# Designing a minibinder against ADP-ribosylation factor-like protein 2

This site on ADP-ribosylation factor-like protein 2 poses a problem of mixed chemistry: hydrophobic side chains, exposed loop backbone and charges of both signs lie close together. A helical binder of 63 residues has to cover the nonpolar surface while accommodating the polar groups around it.

Target sequence: MGLLTILKKMKQKERELRLLMLGLDNAGKTTILKKFNGEDIDTISPTLGFNIKTLEHRGFKLNIWDVGGQKSLRSYWRNYFESTDGLIWVVDSADRQRMDCQRELQSLLVEERLAGATLLIFANKQDLPGALSSNAIREALELDSIRSHHWCIQGCSAVTGENLLPGIDWLLDDISSRIFTAD

Starting binder: QDVFSEAQIELIVRAARRRYPVDQEELIRIVRAYLRREGRKIGMTDEEIEREIQRVVAAIRSQ

Folding the sequences together gives this model.
Amino acid sequence: MGLLTILKKMKQKERELRLLMLGLDNAGKTTILKKFNGEDIDTISPTLGFNIKTLEHRGFKLNIWDVGGQKSLRSYWRNYFESTDGLIWVVDSADRQRMDCQRELQSLLVEERLAGATLLIFANKQDLPGALSSNAIREALELDSIRSHHWCIQGCSAVTGENLLPGIDWLLDDISSRIFTAD
Amino acid sequence: QDVFSEAQIELIVRAARRRYPVDQEELIRIVRAYLRREGRKIGMTDEEIEREIQRVVAAIRSQ
Repeated sequence: MGLLTILKKMKQKERELRLLMLGLDNAGKTTILKKFNGEDIDTISPTLGFNIKTLEHRGFKLNIWDVGGQKSLRSYWRNYFESTDGLIWVVDSADRQRMDCQRELQSLLVEERLAGATLLIFANKQDLPGALSSNAIREALELDSIRSHHWCIQGCSAVTGENLLPGIDWLLDDISSRIFTAD
Repeated sequence: QDVFSEAQIELIVRAARRRYPVDQEELIRIVRAYLRREGRKIGMTDEEIEREIQRVVAAIRSQ
């Protein structure tokens, strides 16, 4: 397989993306996933293992892994790190005292298998009174110190669907512009 | 031959430095992960991938 063939295959394959969606329990990850399908969110249960969603959007084939966020399940997150193009970190904006949120995110940022993966933070539950602004969450999570991952924070509401697609669109744009970009 | 040319290696290094304003060892970590992901997607063996990684890492360290 020659150099030109390698480059063509890499360009062809960059449209198939593996996205890992993580966050603490009750952050709203499964609600987000169901909203992309247009599914009814009235009966959402906590994720006890993982859910996989294959979605086509803007010509991309997205394989989204929604993995349970309860403390007893977080040790299994590492089983899903390999080959991840983008990490979606979902935050409960109305839960002001989740120190675990920053600690778990920092642990993910040093993972070798996630190195350089594009990071989208959903500041979810903006529909709730008392939700922290995305800027307040940006400060609390110290996102501006992150240099090893391109990142964006997007305030959103999984319940209403507001601002979910703009976040995903940013993520896809950033992944598409990585090292083998067309420029 | 499924190997990167010297020109392609320089493009990879230049693009990585532009995208990630990090120290050299962190840059190597990022490029290693990237090449593993992309190489596996196109069917490169682990041996082929590691060989190309070492070439790119050497280029990063030579600057």

All structures and binding effects here are computed, and only experiments could confirm them. Each trial mutates the incumbent, the best binder so far, and is compared with it.

## Trial 1: D2N, R19K and P21S

D2N, R19K and P21S together score far below the starting design, with no reliable binding geometry. Binder R19, in helix 1, normally hydrogen-bonds to target T118 and H150 and forms a salt bridge with D174. The binder's loop residues D2 and P21 only graze the target. The three effects cannot be separated, and none of the mutations is kept.

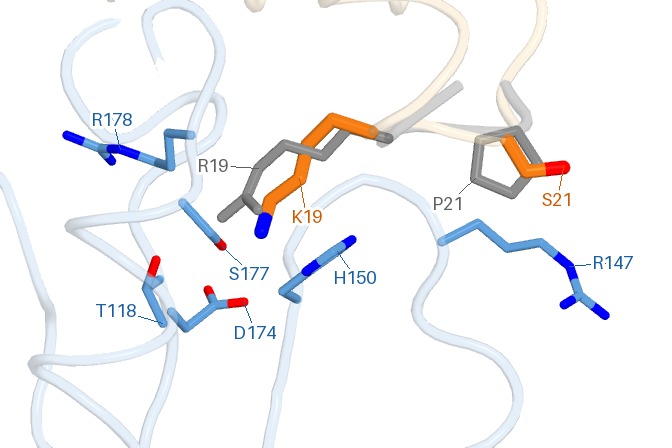
R19K and P21S overlaid on the earlier pose near target T118, R147, H150 and D174, with old side chains gray, new ones orange and target residues blue. These views use one predicted model apiece and draw its polar contacts as dashes; the text follows the consensus of the predictions, so the two can differ.

## Trial 2: I42L

I42L, in helix 2, leaves predicted affinity about the same. Isoleucine rests against target I6, K9 and M10, while leucine keeps K9 and M10. This patch seems to accept either branched hydrophobic shape, and I42 stays.

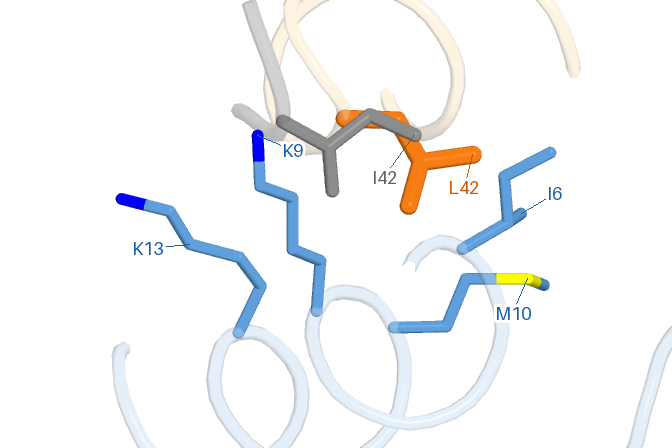
I42L beside target I6, K9, M10 and K13.

## Trial 3: A33M

A33M underperforms badly in silico, and the complex can no longer be modelled with confidence. Binder A33 sits in helix 2, directly against target A115. Methionine probably needs more room than this close approach allows, so alanine is retained.

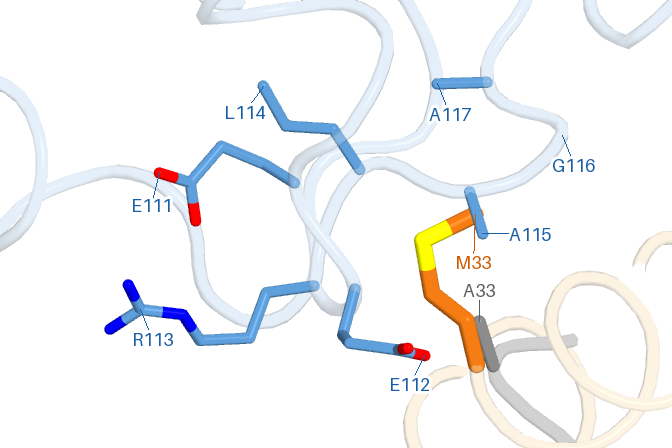
A33M superimposed on the earlier pose beside the target segment from E111 to A117.

## Trial 4: E38Q

E38Q is expected to enhance affinity and becomes the incumbent. The original helix 2 glutamate puts a negative charge close to target D85. Glutamine is similar in size but neutral, and only brushes target D85 and R178. The gain likely comes from relieving repulsion.

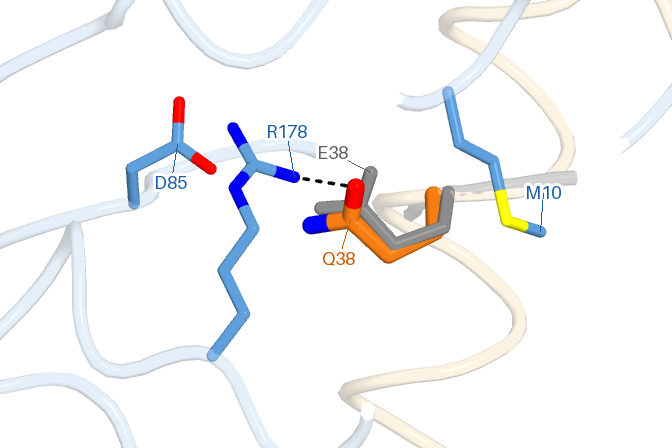
E38Q with target M10, D85 and R178.

## Trial 5: L11R, Y34E and R40K

The combination of L11R, Y34E and R40K outperforms the incumbent in silico, and all three carry forward. In helix 2, Y34 lies against target I179 and F180; glutamate keeps I179 and adds a salt bridge to target R178. K40 preserves the salt bridge that R40 makes with target E82. In helix 1, L11 grazes target I179, whereas R11 finds no lasting partner.

Elsewhere, binder Q38 gains contact with target F180, and binder R29 loses a hydrogen bond to the target's V110 backbone. The new charge pair is a plausible contributor, but no mutation is isolated.

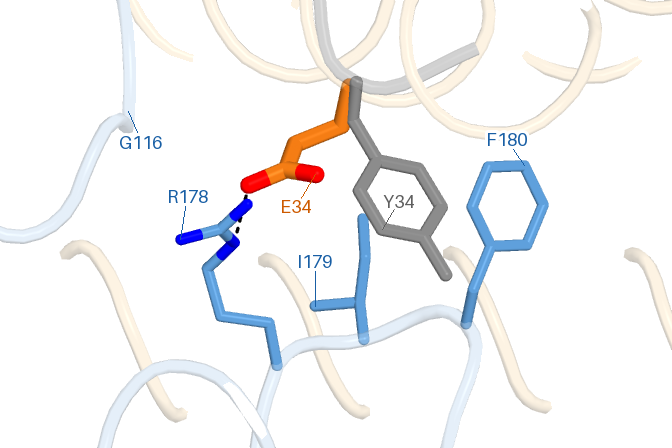
Y34E near target G116, R178, I179 and F180.

## Trial 6: A33G

Predicted affinity is lower with A33G, which is dropped. Without the methyl group, position 33 nearly loses touch with target A115, and binder R19, Y20 and V22 give up contacts with target R178, G116 and S148, respectively. Glycine may also loosen the helix. Together with A33M, this suggests a space suited to alanine.

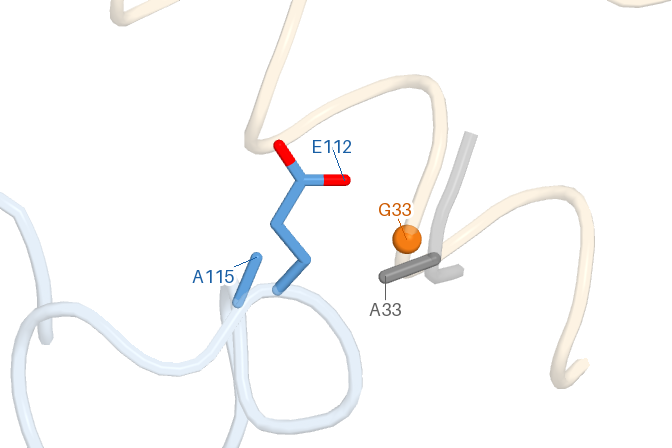
A33G beside target E112 and A115.

## Trial 7: V56A

V56A is expected to be a stronger binder and takes over as the incumbent. Neither valine nor alanine at this helix 3 position contacts the target consistently. Binder E34 loses some packing against target R178, as does binder I42 against target K13, so the contacts do not explain the gain. Alanine's greater helix propensity may help the fold.

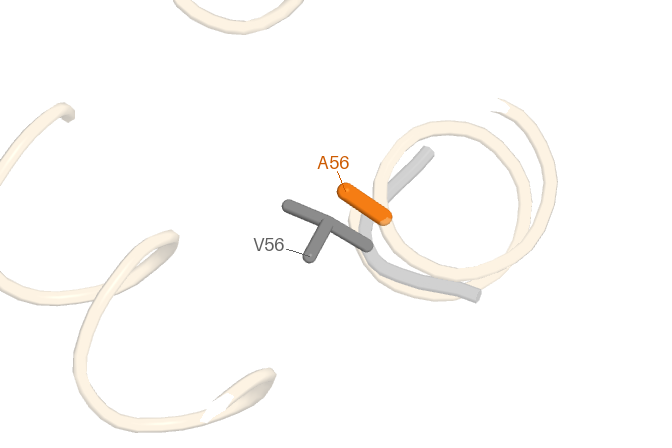
V56A, with no target residue close enough to be drawn.

## Trial 8: E34D

E34D is expected to reduce affinity and is set aside. In the incumbent, E34 pairs with target R178 and lies against both I179 and F180. Aspartate keeps the salt bridge and I179 but loses F180. Shorter reach and poorer helix propensity may both matter, since the charge is unchanged.

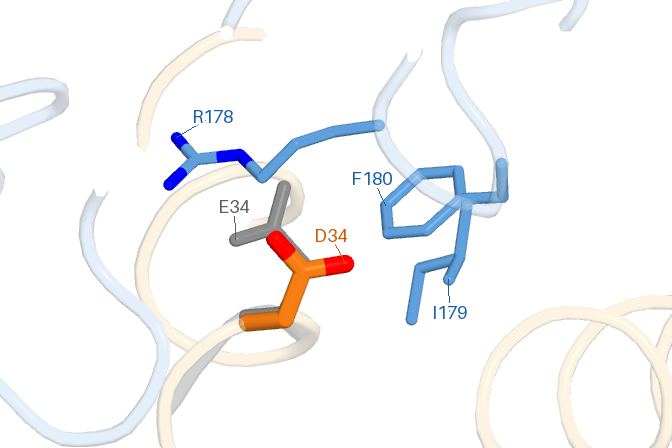
E34D with target R178, I179 and F180.

## Trial 9: R29E

R29E scores far below the incumbent and yields no dependable pose, so it is discarded. In this incumbent, the helix 2 arginine again hydrogen-bonds to the backbone of target V110. Glutamate cannot donate that bond, and it brings a negative charge near target E111 and E112. Repulsion from these acids is a likely cause.

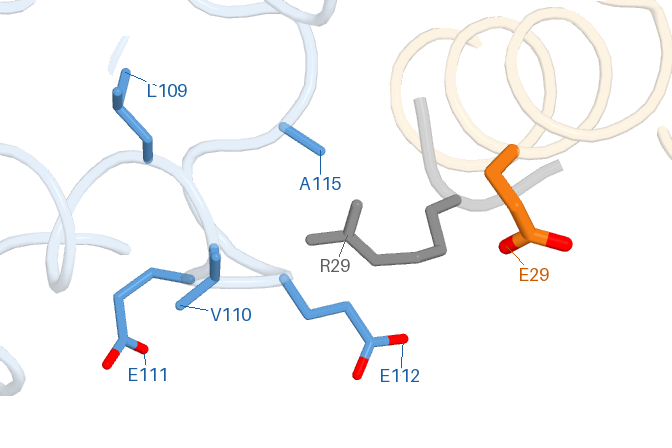
R29E near target V110, E111, E112 and A115.

## Trial 10: F4V, R29E and E34L

Predicted affinity is much lower with F4V, R29E and E34L, and the binder's placement is uncertain. F4V shrinks a loop residue that contacts target F180, while E34L removes the charge paired with target R178. R29E causes a large drop by itself, so little can be concluded about the other two. The incumbent stands.

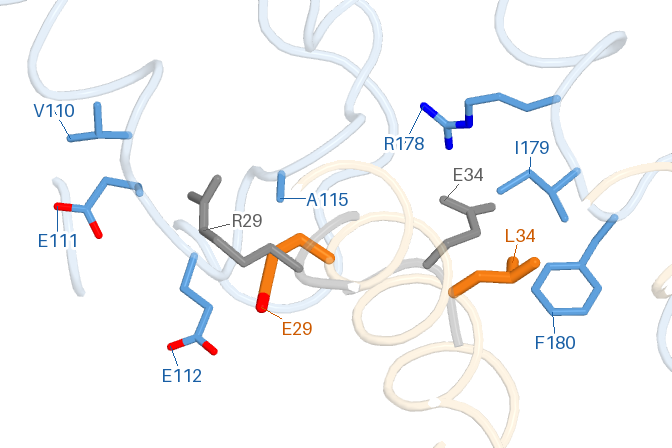
R29E and E34L laid onto the earlier pose near target V110, E111, E112, R178, I179 and F180.

## Trial 11: K40H

K40H scores level with the incumbent and is not adopted. Histidine still lies against target E82 but lacks lysine's salt bridge to it. That charge pair appears to add little, perhaps because water competes for both partners.

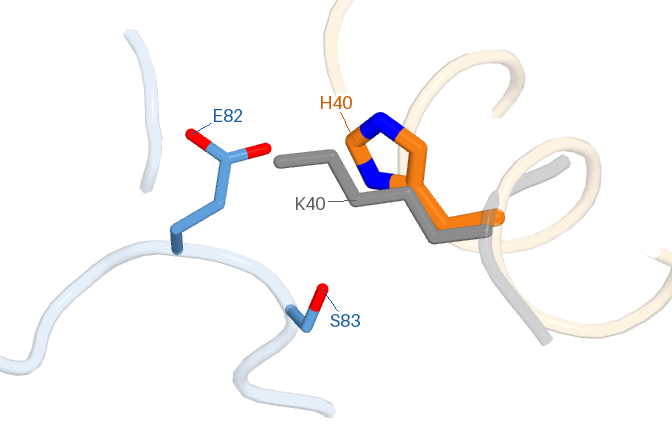
K40H beside target E82 and S83.

## Trial 12: R37Q

R37Q is expected to be a far weaker binder, with no trustworthy model of the complex. From helix 2, R37 contacts target S83 and hydrogen-bonds to the backbone of target R113 and A115. Glutamine is shorter and uncharged, and probably cannot reproduce those bonds. They seem to outweigh any repulsion from nearby target R178, and arginine stays.

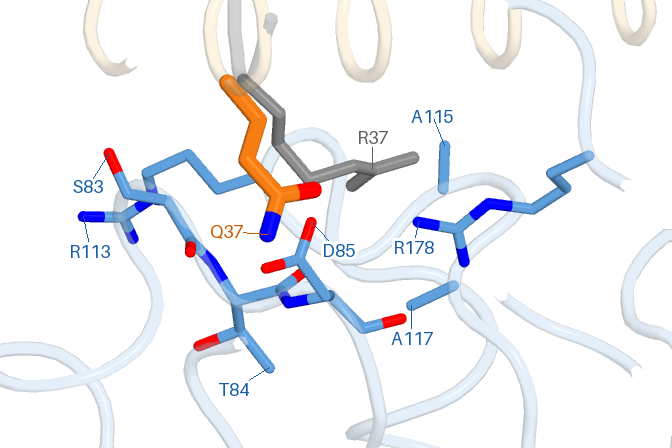
R37Q overlaid on the earlier pose among target S83, D85, R113, A115 and R178.

## Trial 13: E34W

E34W performs about as well as the incumbent in silico and is not kept. Tryptophan gives up the salt bridge to target R178, retains I179 and F180, and reaches M10. Binder L35 and Q38 lose contact with target F180, while binder R19 gains a hydrogen bond to the target's D174 backbone. Broader nonpolar contact may offset the lost charge pair.

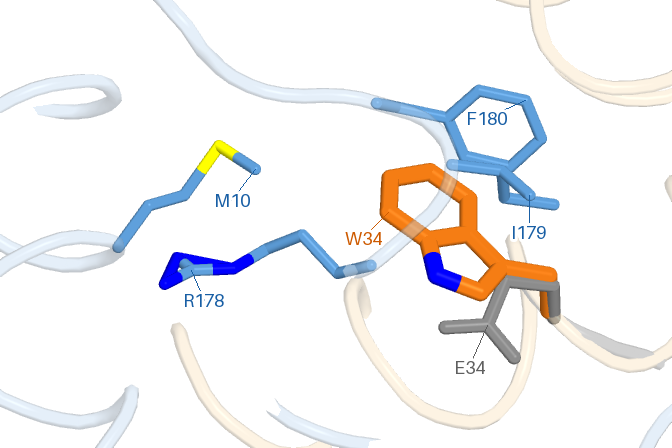
E34W with target M10, R178, I179 and F180.

## Trial 14: R19K

R19K alone leaves predicted affinity essentially unchanged, so R19 remains. Lysine loses arginine's hydrogen bonds to the target's T118 and H150 side chains. It keeps the D174 salt bridge and the backbone hydrogen bond with H150, and bonds to the backbone of target D174 and S177. Either basic residue seems to serve. The drop in trial 1 may therefore reflect the other mutations, the combination or the earlier background.

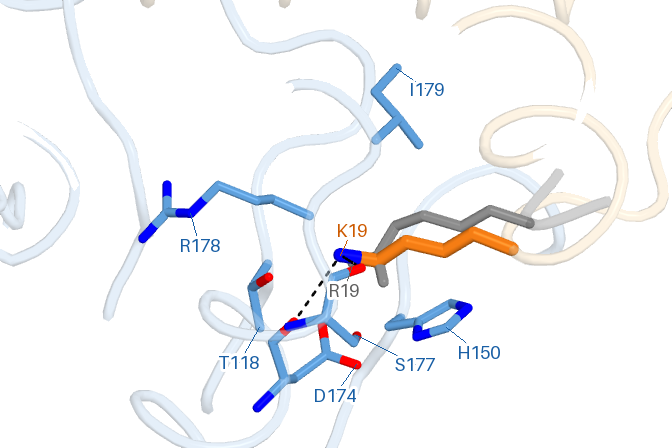
R19K among target T118, H150, D174, S177, R178 and I179.

## Trial 15: R29M

R29M scores on a par with the incumbent, which stays in place. Methionine trades the hydrogen bond to target V110 for contact with target E112 and A115, and binder P21 gains contact with target R147. Positive charge thus looks optional here, supporting the inference that R29E suffers from its negative charge.

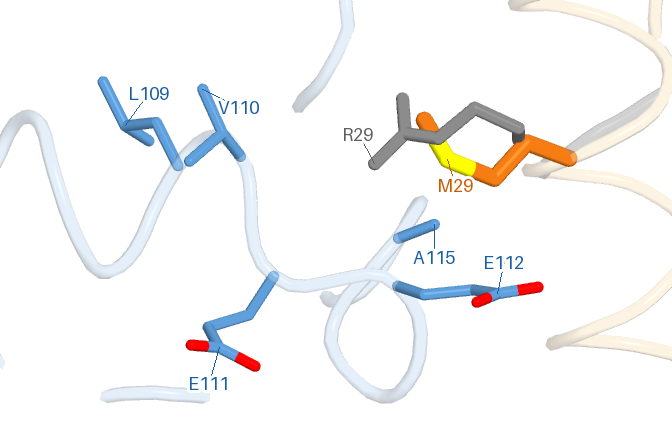
R29M near target V110, E111, E112 and A115.

## The final design

The best design is the one from trial 7, carrying L11R, Y34E, E38Q, R40K and V56A. Its predicted affinity is much higher than that of the starting binder, and its interface is modelled with confidence.

Final binder: QDVFSEAQIERIVRAARRRYPVDQEELIRIVRAELRRQGKKIGMTDEEIEREIQRAVAAIRSQ

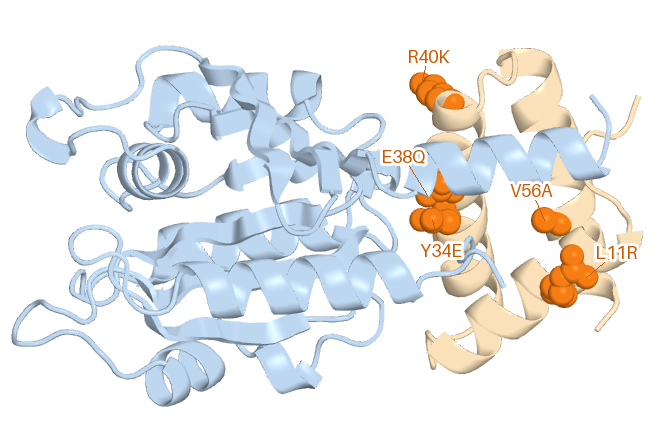
The final complex, with the target pale blue, the binder pale orange and side chains that differ from the start as orange spheres.

## What this target wants from a binder

The predictions favor a close fit of helix 2 against the target loop around A115. That means alanine at binder position 33, where both methionine and glycine do worse, and arginine at 37 to reach the target backbone. At 19, either arginine or lysine can pair with target D174.

Position 34 does well with a side chain long enough to reach target I179 and F180, such as glutamate or tryptophan, and less well with aspartate. Binder F4, I12 and L35 also cover target F180, while Y20, V22 and I30 line the target loops around G116 and S148, although none of these is tested alone.

The predictions disfavor acidic residues at 29, near target E111 and E112, and at 38, near target D85. Arginine or methionine suits the former and glutamine the latter. Positions 40 and 42 tolerate the substitutions tried, and away from the interface, alanine is favored over valine at 56.